Client: The target is a DUF7716 domain-containing protein from an unclassified Pseudomonas, possibly just one domain of it: MNTFEVKEPILISTLIETVRLGHEFDDDLCLYSSDAADRIRADLVCYLDDYPDVVNDKDHYSTFVTTNNLHLLYYGEQFKDVMINALTQKPQASIGEIIEALNYYMENDDFLDHKLTPSA

The starting antibody Fv, numbered sequentially along each chain, is: VH: EVQLVESGAEVKKPGASVKVSCKASGYTFTRYKIHWVRQAPGQRLEWMGWISPYTGTTKYSQKFQDRVTITRDTSASTAYMELSSLRSEDTAIYYCARHPRDFTIIDGKIHISGLDYWGQGTLVTVSS VL: QSALTQPASVSGSPGQSITISCTGTSSDFENSIHVSWFQQHPGKAPKLMLYDDSTRPSGVSSRFSGSKSGNTASLTISGLQAEDEADYYCSSLFIRFKAVFGGGTKLTVL

Co-folded model of the target and the binder:
């Protein structure tokens, strides 16, 4: 089964690898993590769940997210935008290079230029 | 039925601003980027920028970045484009268009959709 | 930004096939995700005819086909009909989801 399961733990490296191998990713979902870390590592565990509801310009997270003390890691839209950007620039980008691109986008609100970044 | 309905035609003087609205219906507004594209009389289509309606993230054409502001109201399923410091050469029809975000990767190649639904266009006339 | 080059006009007779070219430089297609094609009748909004170089949206006739080779994308319309008379624009979509349009081609059906 190559479909991603909502509300189940997955390593972000596994999620990235599965998407780059051509499996469908539903961008109606967001990535959540129990780790409020300021950067993504390959062994970060994340969960897929719905976008929060917006009430009075504030996000209202699902019961699953709040009960499990999860934090929004990435909107599915932005995760997919970074994946598209990175793989269009460098189709053979490593998982590490894709994680670097994700972290760069989180920090800079802009896409990493892979042609200027050393591969190793 | 997917629809993008834009606000009515505007007549403005040089130096003024204009704000065009684009109301979406028939789909989940927050799931699709909204692009703004204009067309001056007898001229090519010209990309101005996009907004992600859920996050509010924008990207602007370098030509317009100092004068354009794209916003949205998610509760109204409406995107807005405001162009300031208007000049006569800004006379054009202004379109909004929706961009699906679904993609697949086949043999390492990205496959993504295009601008599939467009608003009817808003004529903005800038004259003294 | 660079503009994509299209012929200003092309013409054909009913039932014929025609091809509209869309040419850029290597840098015009650097970091391009794909090429799209739009049809625009006078006074109307553009209509997406092809995306991803050659894919037709639902509801677009199989008479419309596309290809891309090197720095040239092509739109081919077979079995020309009077309603095909319109302006046609190519567009390149880039990695930041920026779009660049060609200058447009007026198709006349004689």
């Amino acid at each position: 089964m190559n479909t991603f399961e909502v509300k189940e733990p997955i390593l972000i490296s596994t999620l990235i690898e599965t998407v780059r191998l051509g499996h469908e990713f539903d961008d109606d979902l967001c990535l959540y993590s129990s780790d409020a870390a300021d950067r993504i590592r390959a062994d970060l565990v994340c969960y897929l769940d719905d976008y929060p509801d917006v009430v009075n310009d504030k996000d209202h997270y699902s019961t699953f997210v709040t009960t499990n003390n999860l934090h929004l890691l990435y909107y599915g839209e932005q995760f997919k935008d970074v994946m598209i950007n990175a793989l269009t620039q460098k189709p053979q980008a490593s998982i590490g290079e894709i994680i670097e691109a994700l972290n760069y986008y989180m920090e800079n609100d802009d896409f990493l230029d892979h042609k200027l970044t050393p591969s190793a | 039925e997917v629809q993008l309905v834009e606000s009515g035609a505007e007549v403005k003087k040089p130096g003024a601003s204009v704000k065009v609205s684009c109301k979406a219906s028939g789909y989940t507004f927050t799931r699709y980027k909204i692009h703004w594209v204009r067309q001056a009389p007898g001229q090519r289509l010209e990309w101005m920028g996009w907004i992600s309606p859920y996050t509010g993230t924008t990207k602007y054409s370098q030509k317009f970045q100092d004068r354009v502001t794209i916003t949205r109201d998610t509760s109204a399923s409406t995107a807005y484009m405001e162009l300031s410091s208007l000049r006569s050469e800004d006379t054009a029809i202004y379109y909004c268009a929706r961009h699906p975000r679904d993609f697949t990767i086949i043999d390492g190649k990205i496959h993504i959709s295009g601008l599939d639904y467009w608003g009817q266009g808003t004529l903005v006339t800038v004259s003294s | 930004q660079s503009a994509l080059t299209q012929p200003a006009s092309v013409s054909g007779s009913p039932g014929q096939s025609i091809t509209i070219s869309c040419t850029g430089t290597s840098s015009d297609f650097e970091n391009s995700i794909h090429v799209s094609w739009f049809q625009q009748h006078p006074g109307k909004a553009p209509k997406l005819m092809l995306y991803d170089d050659s894919t037709r949206p639902s509801g677009v006739s199989s008479r419309f086909s596309g290809s891309k080779s090197g720095n040239t994308a092509s739109l081919t319309i077979s079995g020309l009909q009077a309603e095909d008379e319109a302006d046609y624009y190519c567009s390149s979509l880039f990695i930041r989801f920026k779009a660049v349009f060609g200058g447009g081609t007026k198709l006349t059906v004689l």

Consultant: Every structure and binding outcome here is predicted, with nothing measured.

Client: The first trial makes H:I105->V in the heavy chain and L:H34->Q in the light. How does it fare?

Consultant: It ranks higher than the start, and both mutations carry forward. In CDR-H3, H:I105 lies against target V19 and R20 (unprefixed residues are the target's), while the shorter valine keeps only R20. Position L:34 makes no lasting contact either way. Nearby, H:D102 gains a salt bridge to K80, which may help, but neither mutation can be credited alone.

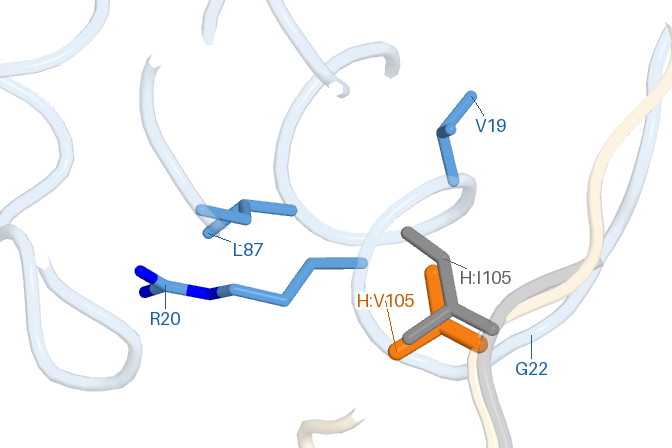
H:I105->V near V19, R20 and G22, with the old side chain gray, the new one orange and target residues blue. These views use one predicted model apiece and draw its polar contacts as dashes; only those that persist from model to model count as bonds in the text.

Client: What about H:R101->I with H:D102->G, both in CDR-H3?

Consultant: That scores below the best design so far. H:R101 forms salt bridges with D27, D28 and E77; isoleucine still touches D27 and E77 but cannot pair with their charges. Glycine relieves the like-charge approach of H:D102 to D27, yet gives up the K80 bridge. The lost charge pairs probably outweigh that relief.

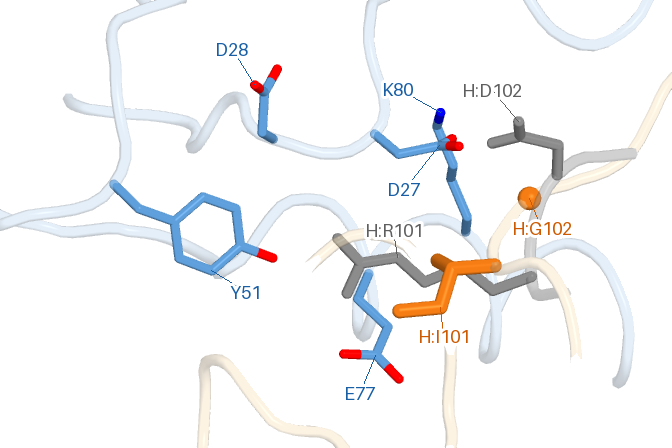
H:R101->I and H:D102->G with D27, D28, E77 and K80.

Client: And H:R31->Y in CDR-H1 with H:K59->Y in CDR-H2?

Consultant: The calculation strongly disfavors them. Tyrosine at H:31 still rests against D28, without arginine's salt bridge. H:K59 pairs with D110 and hydrogen-bonds to the D109 backbone, whereas its replacement only grazes D110. These acidic sites seem to want positive partners.

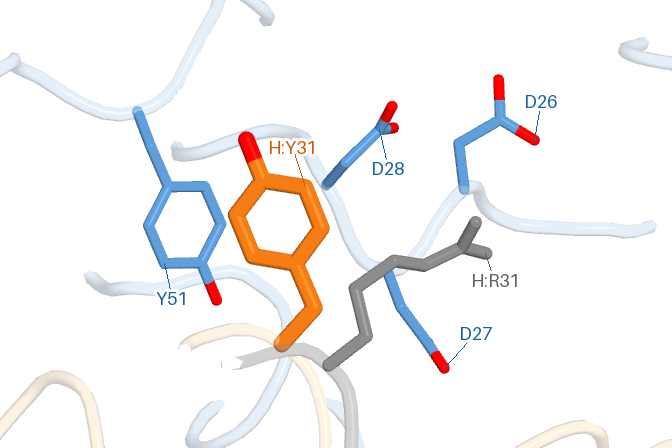
H:R31->Y beside D26, D27 and D28.

Client: How does H:D102->N do alongside L:R96->Y?

Consultant: It ranks lower. Neutral asparagine loses the K80 salt bridge. In CDR-L3, L:R96 pairs with D110, leans on F111 and hydrogen-bonds to its backbone; tyrosine retains only the side-chain contact with F111. Each mutation removes a charge pair, so either could be responsible.

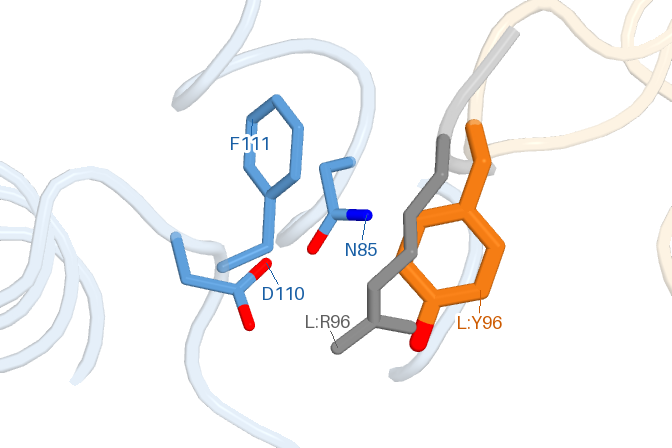
L:R96->Y with N85, D110 and F111.

Client: Next is H:G108->L with H:I112->T, in CDR-H3.

Consultant: These are predicted to be very harmful, and no reliable binding arrangement emerges. The original residues only brush P91 and I84, respectively, so contacts explain little. The loop's shape may depend on glycine's flexibility or isoleucine's hydrophobic bulk.

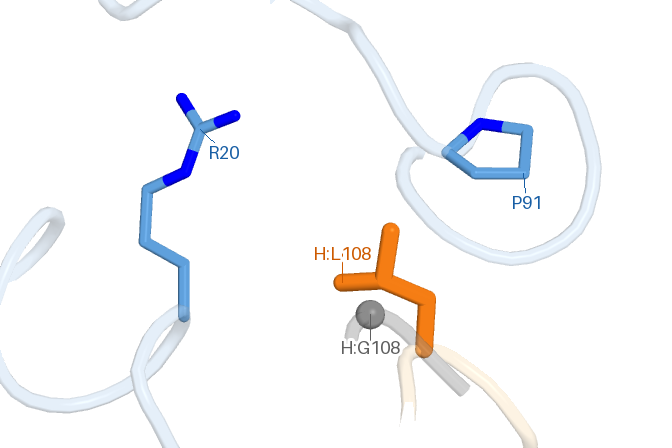
H:G108->L near R20 and P91.

Client: What happens with H:Y54->E and L:I33->Q?

Consultant: The variant scores far below the best design so far and cannot be placed confidently. In CDR-H2, H:Y54 sits against Y51 and Y75 and hydrogen-bonds to the P52 backbone. In CDR-L1, L:I33 meets I84 and T88. Polar replacements may spoil both patches, and glutamate adds negative charge facing an acidic target.

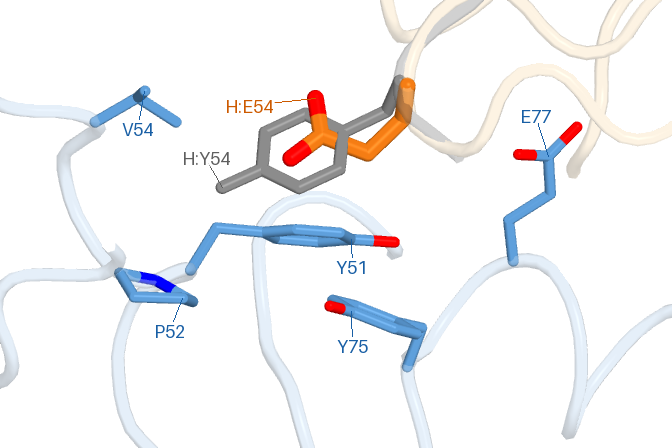
H:Y54->E, with the variant laid onto the earlier design's pose, near Y51, P52 and Y75.

Client: Suppose the mutations are H:R101->N and H:I110->F?

Consultant: They are predicted to weaken binding greatly. Phenylalanine extends the CDR-H3 contact with I84 and L87 to V19 and M83. But asparagine touches only E77 and forms none of arginine's salt bridges, while H:D102 loses K80 and H:V105 trades R20 for G22. The extra hydrophobic contact apparently cannot compensate, and may itself displace the loop.

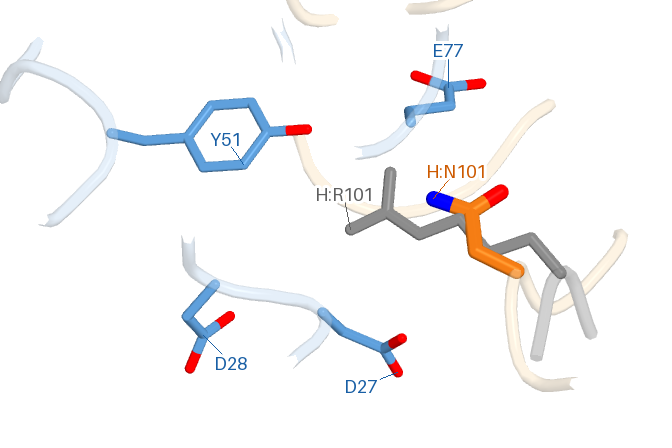
H:R101->N with D27, D28 and E77.

Client: Then H:S52->G in CDR-H2, together with L:R96->K?

Consultant: This ranks far lower. Glycine lacks the hydroxyl that hydrogen-bonds to E77. Lysine keeps the D110 bridge and the bond to the F111 backbone, though it no longer leans on that residue. The pose shifts, breaking the bridges from H:K33 to E77, H:K59 to D110 and H:D102 to K80. Serine may help anchor the binder, but this trial cannot separate the mutations.

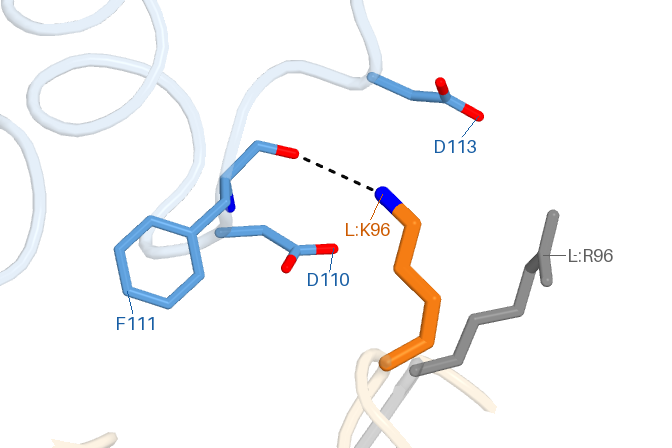
L:R96->K, with the old binder laid onto the new pose, near D110, F111 and D113.

Client: What does H:T55->S do with H:G108->L?

Consultant: The pair is heavily disfavored, leaving the pose uncertain. H:T55, in CDR-H2, touches Y75, and serine has one methyl group less to offer it. Both failed variants carrying H:L108 lack a trustworthy pose, which casts suspicion on the leucine without isolating it.

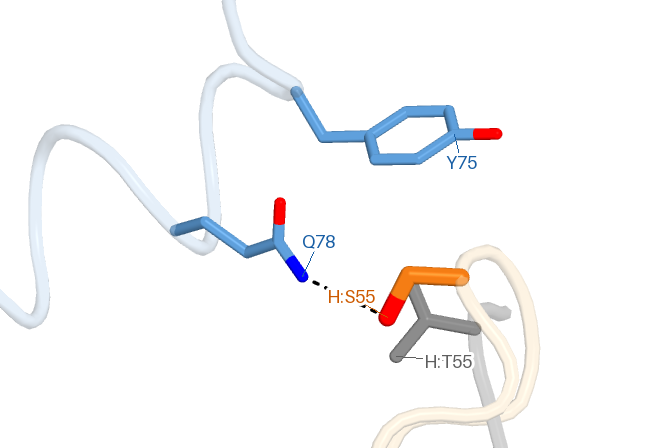
H:T55->S beside Y75 and Q78.

Client: How about the CDR-L3 neighbors, L:I95->M and L:R96->F?

Consultant: They score far below the best design so far. Methionine preserves the backbone hydrogen bond to N85 and the Q89 contact, but exchanges packing against N85 and T88 for D113. Phenylalanine touches F111 and, like tyrosine earlier, cannot pair with D110. L:I33 also loses I84. Lost charge and a poorer fit along the helix could both contribute.

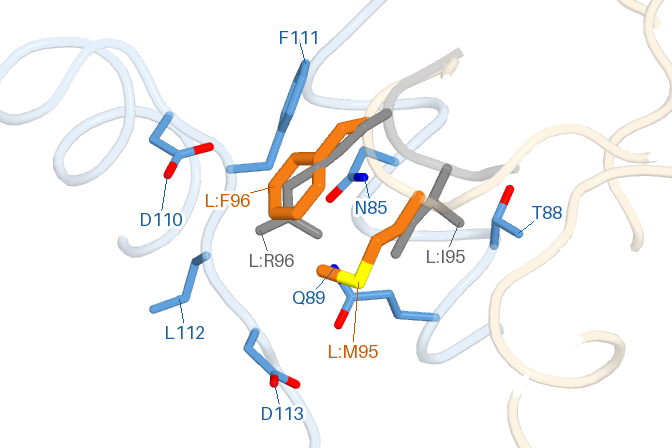
L:I95->M and L:R96->F with N85, T88, Q89, D110, F111 and D113.

Client: And two tryptophans, H:R101->W and L:F97->W?

Consultant: The prediction is much weaker binding, with no dependable pose. Tryptophan cannot replace arginine's charge among D27, D28 and E77. L:F97, in CDR-L3, lies against D81 and I84, where a larger ring may not fit.

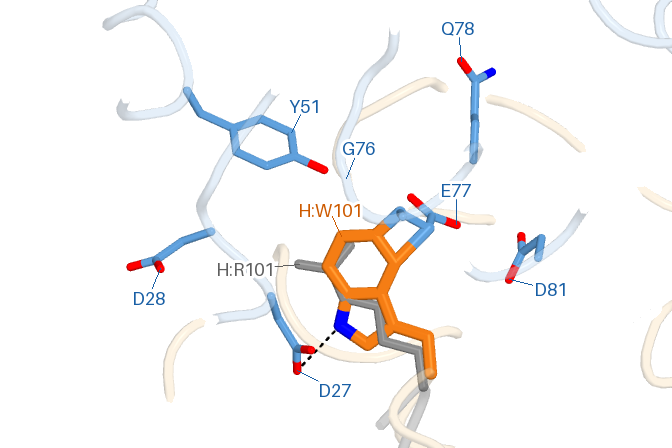
H:R101->W near D27, D28, Y51 and E77.

Client: What comes of H:K59->R with L:I33->R?

Consultant: It ranks much lower, and its placement is unresolved. Arginine at H:59 could in principle still pair with D110. At L:33 it puts a long, charged side chain where isoleucine meets I84 and T88. Glutamine there also accompanied a large drop, so I suspect L:33 needs to stay hydrophobic.

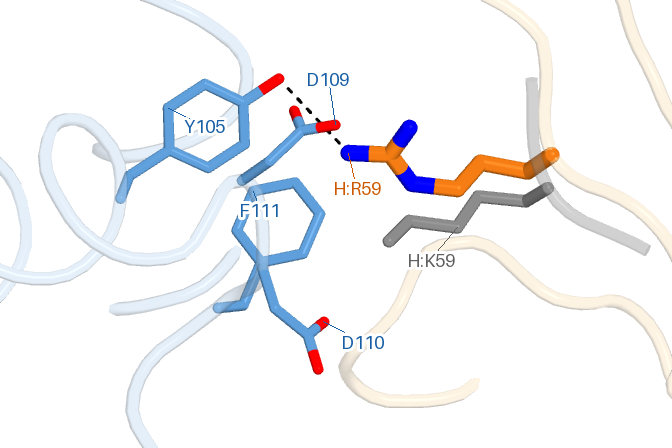
H:K59->R with D109, D110 and F111.

Client: How is H:F103->W with L:F97->V?

Consultant: The calculation disfavors it sharply and finds no convincing pose. H:F103, in CDR-H3, nestles against V19, K80 and I84, while L:F97 covers D81 and I84. Enlarging one and shrinking the other may upset a close fit around I84.

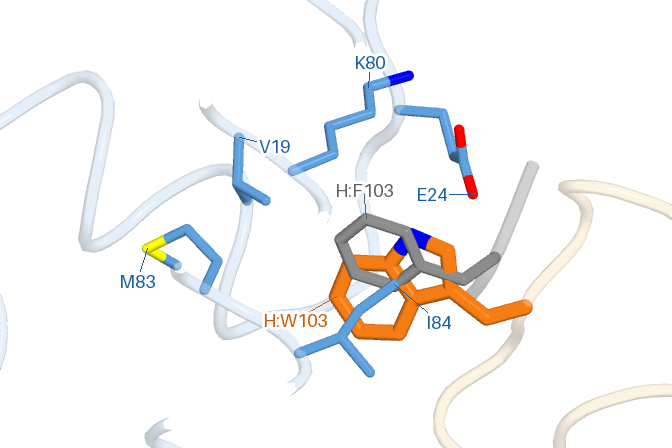
H:F103->W among V19, K80, M83 and I84.

Client: And H:R101->Y with L:F97->K?

Consultant: This is predicted to be severely harmful, again without a credible pose. Tyrosine removes the charge facing the acidic cluster. Lysine might pair with D81, but sacrifices the ring against I84. Every replacement at either position has scored lower, though always alongside another mutation.

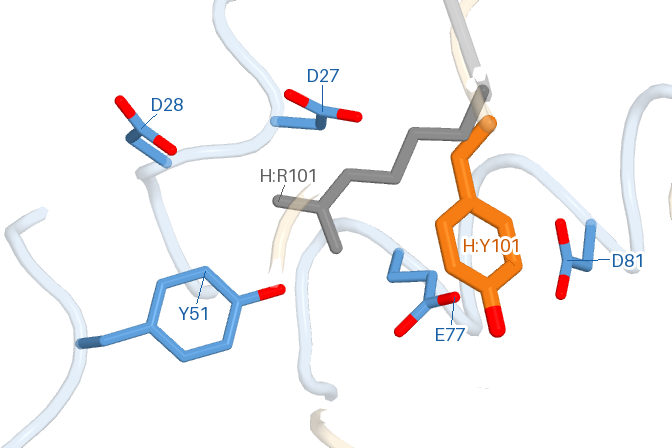
H:R101->Y, with the variant laid onto the earlier design's pose, near D27, D28 and E77.

Client: What about H:K33->R in CDR-H1 with L:R96->K?

Consultant: It scores above the best design so far, and both mutations are kept. Arginine maintains lysine's salt bridges to E77 and D81, and its broad tip also rests against E77. L:K96 holds the D110 bridge and F111 packing, without the backbone hydrogen bond. H:Y54 swaps its contacts with P52 and Y75 for D28, H:T55 gains Y51, and H:K59 releases the D109 backbone.

The closer fit at E77 may explain the gain, though neither mutation is isolated. Since lysine is tolerated at L:96 here, the earlier drop more likely involved H:S52->G.

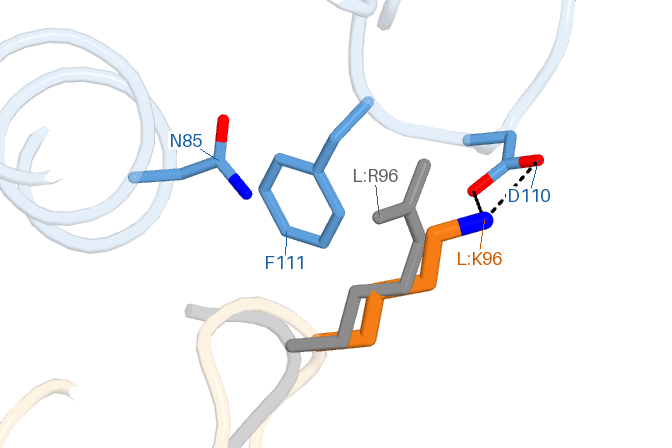
L:R96->K with N85, D110 and F111.

Client: Which design is best overall?

Consultant: The one combining H:K33->R, H:I105->V, L:H34->Q and L:R96->K. It ranks far higher than the start, with a moderately confident predicted interface: VH: EVQLVESGAEVKKPGASVKVSCKASGYTFTRYRIHWVRQAPGQRLEWMGWISPYTGTTKYSQKFQDRVTITRDTSASTAYMELSSLRSEDTAIYYCARHPRDFTVIDGKIHISGLDYWGQGTLVTVSS VL: QSALTQPASVSGSPGQSITISCTGTSSDFENSIQVSWFQQHPGKAPKLMLYDDSTRPSGVSSRFSGSKSGNTASLTISGLQAEDEADYYCSSLFIKFKAVFGGGTKLTVL

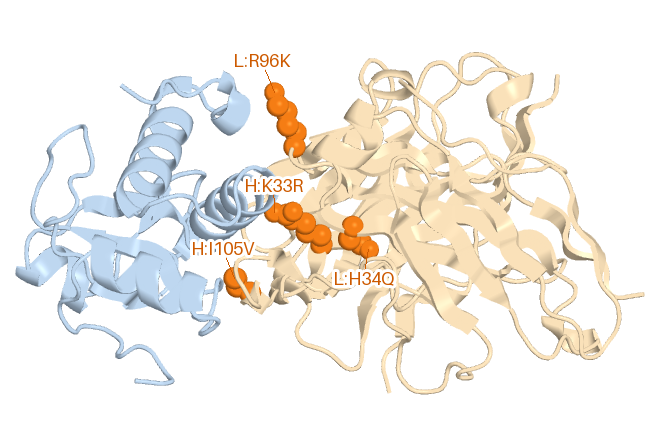
The whole final complex, with the target pale blue, the binder pale orange and side chains that differ from the start as orange spheres.

Client: So what does this target want from a binder?

Consultant: The predictions favor positive side chains facing its acidic patches: H:R31 at D26 and D28, H:R101 at D27, D28 and E77, H:R33 at E77 and D81, and lysine or arginine at L:96 for D110. The hydroxyls of H:S52 and H:T55 add hydrogen bonds to E77, with aromatic H:Y54 against D28 and Y51.

Along the helix carrying I84, they favor well-fitted hydrophobic residues: phenylalanine at H:103 and L:97, and isoleucine at H:110, L:33 and L:95. Valine suffices at H:105, beside R20.

They argue against trading those positive charges for neutral or aromatic groups, putting polar residues against I84, resizing the phenylalanines, or replacing H:G108 with something bulky. Because the mutations all came in pairs, each preference remains an inference.